Student: How does a binder grip a site that mixes greasy side chains with charges and exposed backbone? That is the problem posed by CutA, a divalent-cation tolerance protein from Campylobacterales.

The target sequence is: MNYCIIQTTYDKKKIASKVATMLLAKKLAACIQLNKIKSFYTYENKLHKDSEYILSIKTKKSKYDEIQSFIKATHPYNLPEIICIDITNASEEYLQWIEENVE

The starting nanobody is: DVQLVESGGGLVQAGGSLGLSCAASGTKIGRDTVGWYRQAPGKQREMVATSIGALITDYADSAKGRFTISRDNAKNTVYLQMNSLKPEDTAVYYCNYERRILASVSTDYWGQGTQVTVSS

Tutor: Nonpolar surface needs covering, while buried polar groups need partners to replace water. The nanobody's CDR2 lies against the target's helices, CDR1 meets the region from Ala73 to Asn78, and CDR3 runs from the Asn78 loop to strands bearing Tyr41, Tyr43 and Asp50. Numbering is sequential along each chain, without an antibody scheme. Every structure and effect on binding here is a computational judgment, with nothing measured.

Student: If the binder carries Arg31 to Lys in CDR1, Ile56 to Val in CDR2 and Ile101 to Leu in CDR3, does binding get stronger?

Tutor: Yes, it is predicted to, and this becomes the running best. Arg31 rests on the target's Ala73; Lys31 also hydrogen-bonds to the backbone of His75 and Tyr77. Val56 trades the target's Met22 and Thr74 for Lys14 and Ile15, while Leu101 adds packing on Leu79 but loses a backbone bond to Asn78. No mutation can be credited separately.

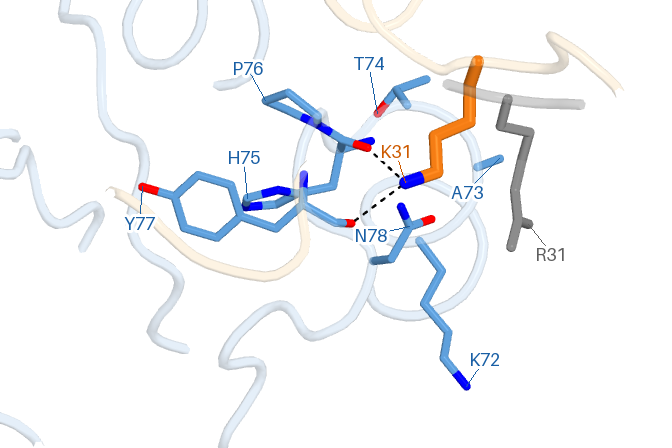
Arg31 to Lys beside the target's His75 and Tyr77, with the old side chain gray, the new one orange and target residues blue. In every panel, a dashed line is a polar contact in that particular model; the text goes by what most predictions agree on, which may be fewer bonds.

Student: Is Arg100 to Gln, in CDR3, an upgrade over the running best?

Tutor: Yes, a predicted upgrade, and it is carried forward. A salt bridge to the target's Asp11 becomes a hydrogen bond, while contacts with Tyr77 and Asn78 persist. Perhaps a neutral amide satisfies Asp11 at a lower cost in shed water.

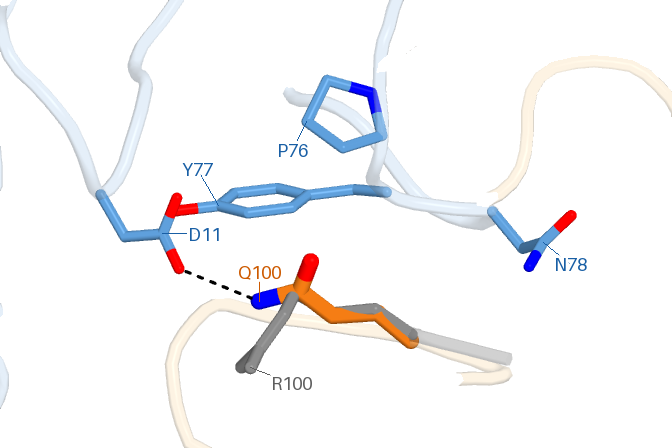
Arg100 to Gln near the target's Asp11, Tyr77 and Asn78.

Student: Is the variant with Val56 to Ile, plus Arg99 to Val and Ala103 to Asn in CDR3, an improvement or a regression?

Tutor: A large predicted regression. Ile56 leaves the target's Lys14 and Ile15 for Thr74, and position 99 stays peripheral. Asn103 keeps alanine's contacts with the target's Asp50, Glu52 and Tyr77, adding Asp11 and a bond to Ser51's backbone. Crowding there is possible but unproven.

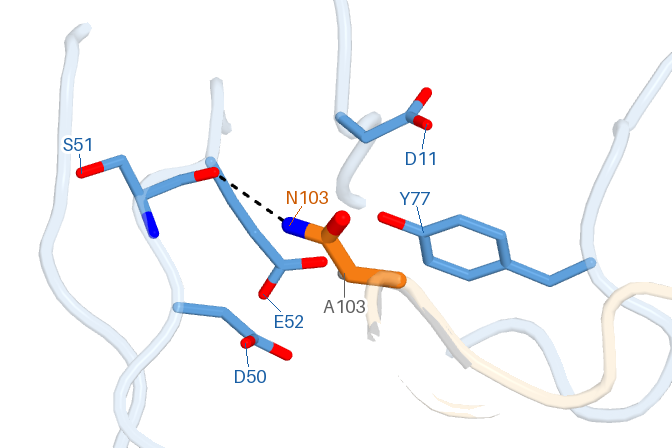
Ala103 to Asn among the target's Asp11, Asp50, Ser51 and Glu52.

Student: Would Ile52 to Phe and Asp58 to Glu in CDR2, with Gln100 to Asn and Leu101 to Glu, strengthen binding?

Tutor: No, it is expected to weaken sharply. Glu58 keeps the salt bridge to the target's Lys14, but Phe52 loses Pro76, and the shorter Asn100 no longer bonds to Asp11. Glu101 gains a hydrogen bond to the target's Asn78 but gives up packing on Leu79, a greasy neighbour that probably suits a charge poorly.

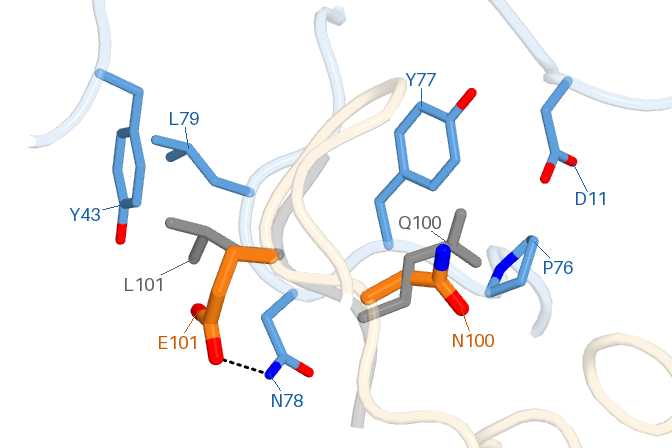
Leu101 to Glu and Gln100 to Asn near the target's Asp11, Asn78 and Leu79.

Student: Are Ile52 to Leu, Asp58 to Ser and Gln100 to Lys together an upgrade?

Tutor: No, a steep downgrade in the prediction. Leu52 loses the target's Lys12, and Ser58 replaces the salt bridge to Lys14 with a hydrogen bond. Lys100 restores a salt bridge to the target's Asp11, which does not rescue the combination.

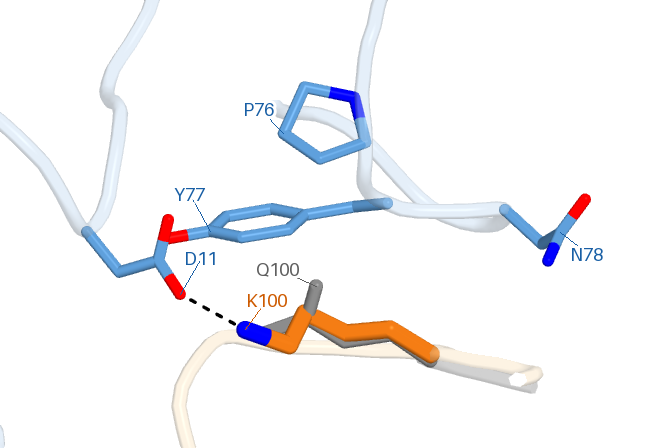
Gln100 to Lys beside the target's Asp11 and Tyr77.

Student: Improvement or regression for Lys31 to Ile and Asp32 to Gly in CDR1, Gly53 to Lys in CDR2 and Val105 to Ile in CDR3?

Tutor: A predicted regression. Ile31 cannot make lysine's bonds to the target's His75 and Tyr77 backbone, though the new Lys53 takes them over. Gly32 loses a bond to the target's Asn78, and Ile105 touches the same rings as valine. The contacts single out no culprit.

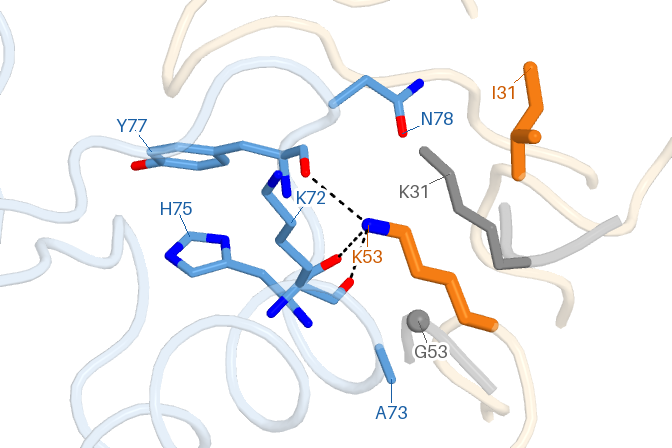
Gly53 to Lys and Lys31 to Ile near the target's Lys72, His75 and Tyr77, with the old binder laid onto the new pose.

Student: If the binder carries only Ala103 to Pro, does binding get stronger?

Tutor: No, predicted binding stays about the same, so the running best stands. Proline keeps alanine's contacts and adds the target's Tyr41. Its compact ring seems to fit without bringing a clear benefit.

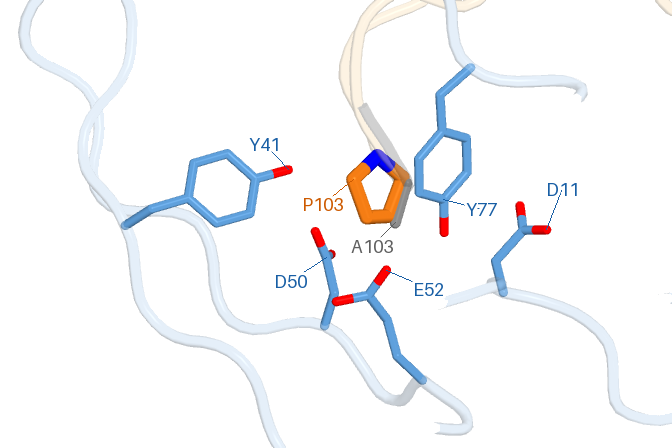
Ala103 to Pro beside the target's Tyr41, Asp50, Glu52 and Tyr77.

Student: Is Ala54 to Ile in CDR2, with Glu98 to Lys, Arg99 to Lys and Ala103 to Pro in CDR3, an upgrade?

Tutor: Yes, a predicted upgrade, and all four enter the running best. Ile54 packs against the target's Thr74, where alanine has no lasting contact. Pro103 again reaches Tyr41, and neither lysine holds onto the target. Since proline alone makes little difference, Ile54 is a plausible contributor, though the altered charge could matter too.

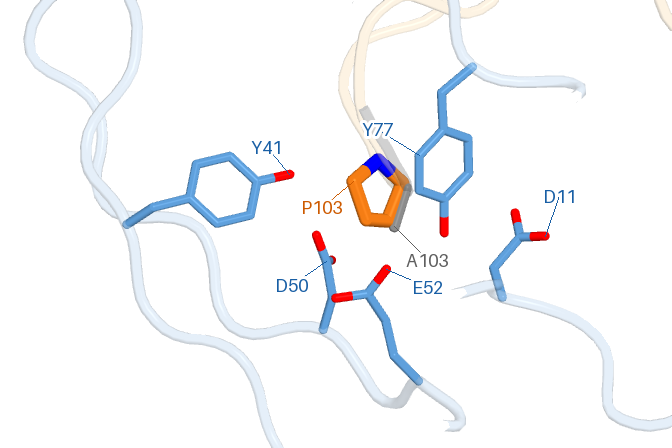
Ala103 to Pro with the target's Asp11, Tyr41, Asp50, Glu52 and Tyr77.

Student: Do Asp32 to Glu, Leu101 to Tyr, and the CDR3 pair Ser104 to Ala and Val105 to Ala make an improvement or a regression?

Tutor: A large regression, as computed. Ser104's hydroxyl bonds to the target's Tyr41, His48 and Asp50, whereas alanine keeps only a backbone bond to Tyr41. Ala105 loses the target's His48, Tyr101 drops a backbone bond to Asn78, and position 32 remains marginal. Removing the hydroxyl is a likely cause, though it is not isolated.

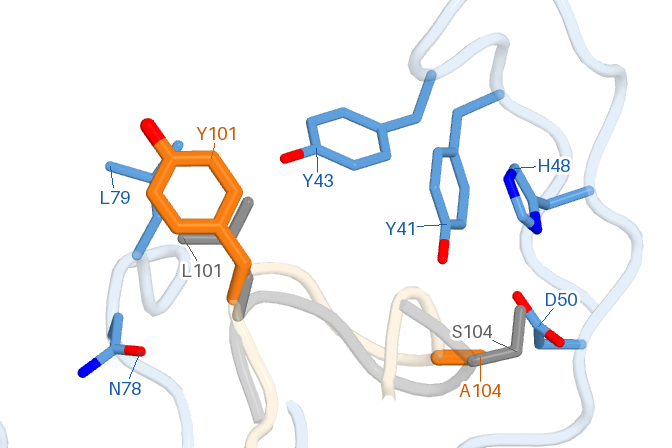
Leu101 to Tyr and Ser104 to Ala near the target's Tyr41, His48, Asp50 and Asn78.

Student: Would Lys28 to Ile, in CDR1, make binding stronger?

Tutor: No, it is expected to stay about level, and lysine remains. Neither side chain makes sustained contact with the target, which probably explains the indifference.

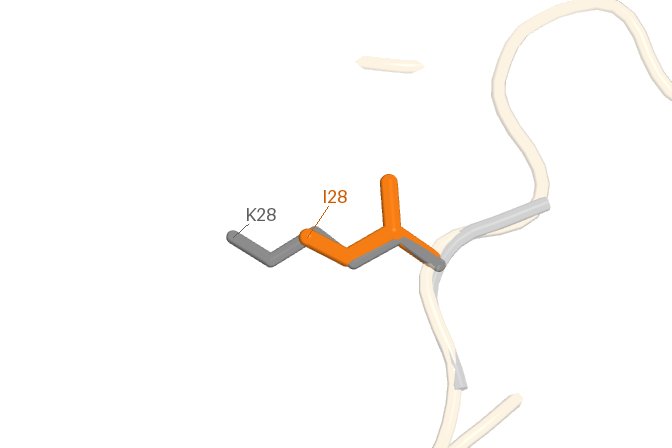
Lys28 to Ile, with no target residue close enough to be drawn.

Student: Are Pro103 to Ile, Ser104 to Val and Val105 to Leu an upgrade?

Tutor: No, a severe predicted downgrade. Val104 lies against the target's acidic Asp11, Asp50 and Glu52 without serine's hydrogen bonds. Ile103 loses the target's Asp50, and although Leu105 adds Tyr41, the binder's Leu101 comes away from Tyr43 and Asn78. Greasy bulk seems ill suited to this polar patch.

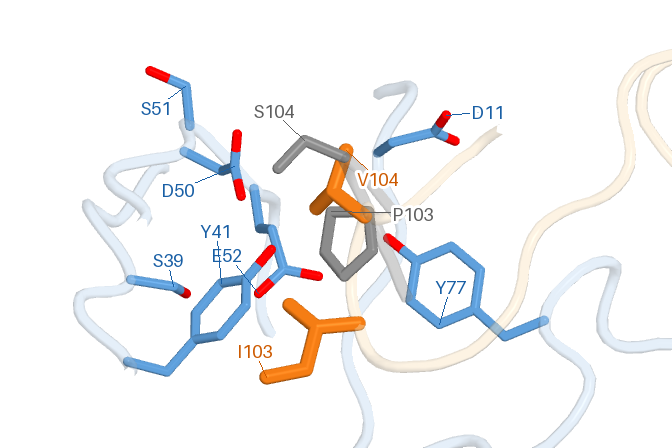
Ser104 to Val and Pro103 to Ile near the target's Tyr41, Asp50 and Glu52.

Student: Is Thr33 to Tyr, in CDR1, an improvement or a regression?

Tutor: A regression in predicted binding. Threonine only grazes the target's Pro76, while tyrosine packs against it and hydrogen-bonds to Asp11. These added contacts do not explain the decline.

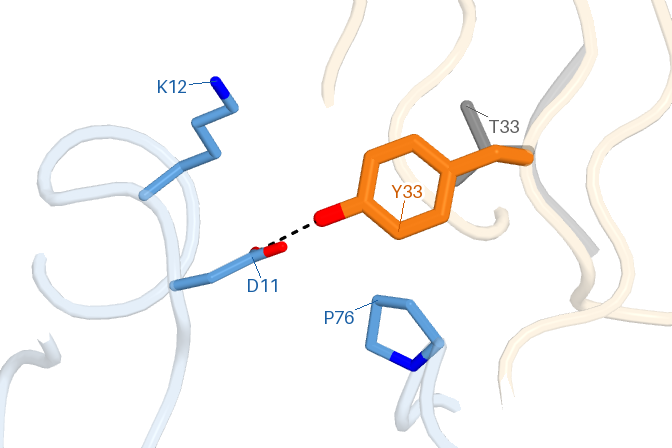
Thr33 to Tyr near the target's Asp11, Lys12 and Pro76.

Student: With Ile54 to Leu, Val56 to Ile, Gln100 to Ser and Leu101 to Ile, does binding get stronger?

Tutor: No, it is predicted to weaken greatly. Leu54 swaps packing on the target's Thr74 for a backbone bond to Ala73, and Ile56 shifts from Lys14 and Lys18 toward Met22 and Thr74. Ser100 loses the target's Asp11 and Tyr77, while Ile101 stops packing on Asn78 and Leu79. The loosened hold on that loop may matter, but the blame cannot be divided.

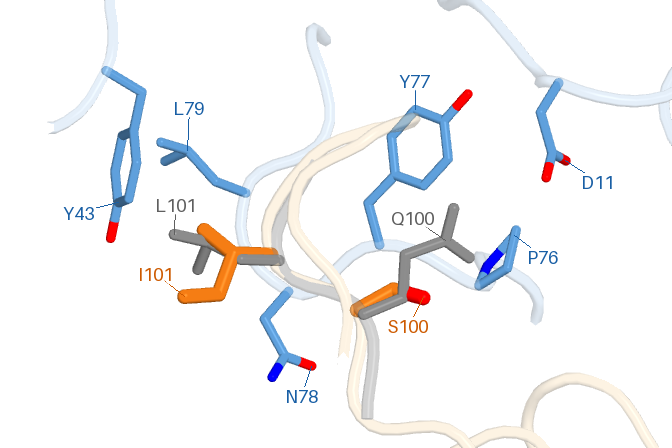
Leu101 to Ile and Gln100 to Ser near the target's Asp11, Tyr77, Asn78 and Leu79.

Student: Are Lys31 to Arg, Leu101 to Ile and Pro103 to Leu an upgrade?

Tutor: No, a large computed downgrade. Arg31 keeps lysine's bonds and adds one to the target's Lys72 backbone. Ile101 retains its backbone bonds but loses its packing, and Leu103 touches only the target's Tyr41. These losses suggest that CDR3 sits less snugly.

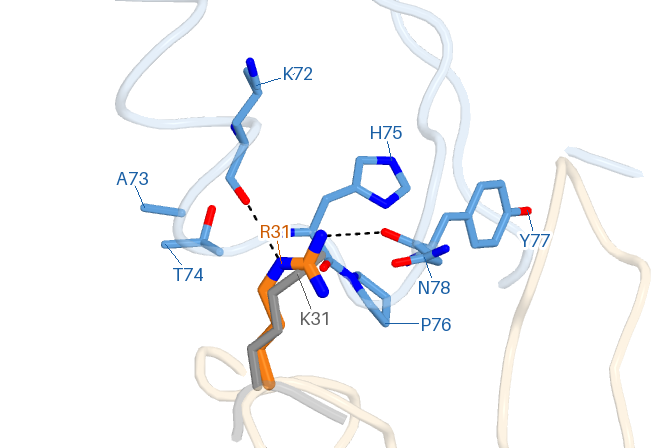
Lys31 to Arg beside the target's Lys72, His75 and Tyr77.

Student: Is Lys99 to Tyr an improvement or a regression?

Tutor: Neither; it is predicted to perform on par, so lysine stays. Tyrosine reaches the target's Asn78, and the binder's Asp32 regains its bond to that residue. Extra contact at this edge apparently adds little.

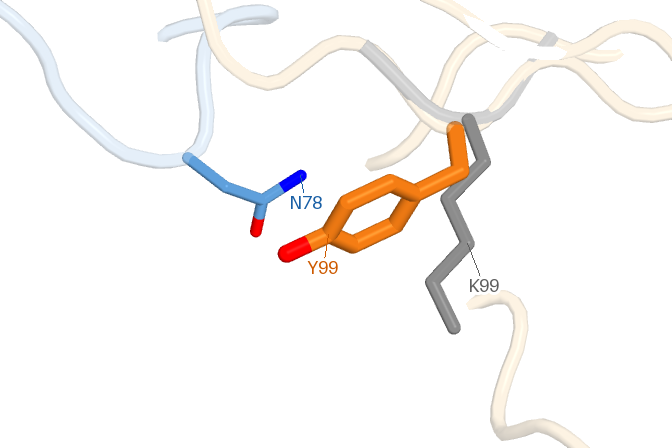
Lys99 to Tyr beside the target's Asn78.

Student: Would Pro103 to Ala strengthen binding?

Tutor: No, predicted binding is about the same, and proline stays. Alanine still touches the target's Asp50 and Glu52 but loses Tyr41 and Tyr77, and the binder's Ser104 loses its bonds to Tyr41. Those contacts therefore look dispensable here.

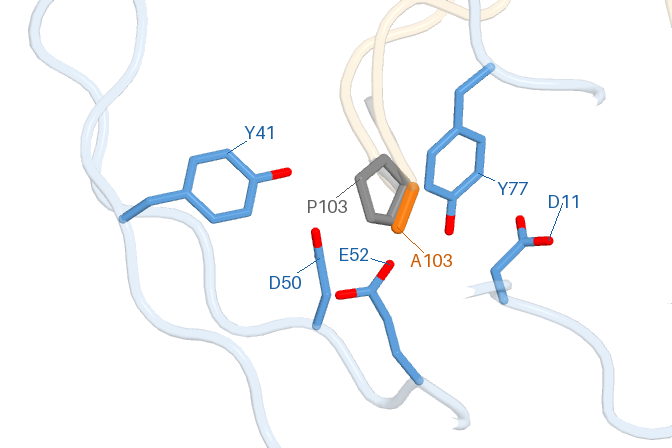
Pro103 to Ala near the target's Tyr41, Asp50, Glu52 and Tyr77.

Student: Which design is best overall?

Tutor: The one from trial 8, carrying Lys31, Ile54, Val56, Lys98, Lys99, Gln100, Leu101 and Pro103. Its interface is confidently modelled, and it is predicted to bind far better than the start.

Its sequence is: DVQLVESGGGLVQAGGSLGLSCAASGTKIGKDTVGWYRQAPGKQREMVATSIGILVTDYADSAKGRFTISRDNAKNTVYLQMNSLKPEDTAVYYCNYKKQLLPSVSTDYWGQGTQVTVSS

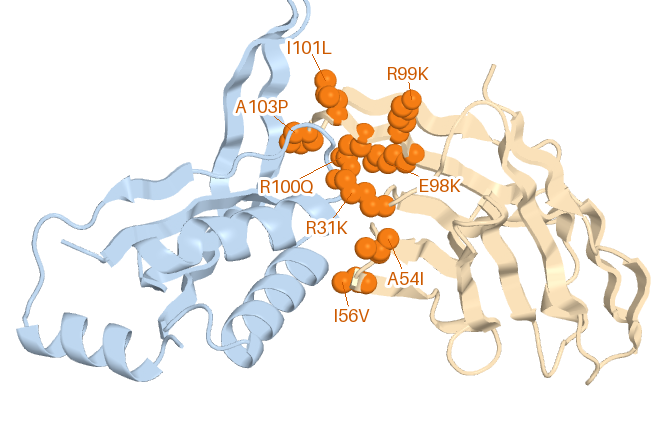
The whole final complex, with the target pale blue, the binder pale orange and side chains that differ from the start as orange spheres.

Student: So what does this target want from a binder?

Tutor: The predictions favor aliphatic side chains at binder positions 52, 54, 55 and 56 against the target's helices, with Asp58 facing the target's Lys14 and Lys31 bonding to its loop backbone. In CDR3 they favor Gln100 toward the target's Asp11, the only gain traced to a single mutation, and backbone pairing with its Asn78 and Leu79. The binder's Leu101, Leu102 and Val105 cover the target's aromatic patch, position 103 suits compact alanine or proline, and Ser104 supplies a hydroxyl for the target's His48 and Asp50.

They disfavor tyrosine at binder position 33. On the weaker evidence of combined mutations, they also disfavor larger residues at 103, nonpolar ones at 104, shorter ones at 100, and replacing Val56 or Leu101. Added contacts alone are a poor guide to predicted binding.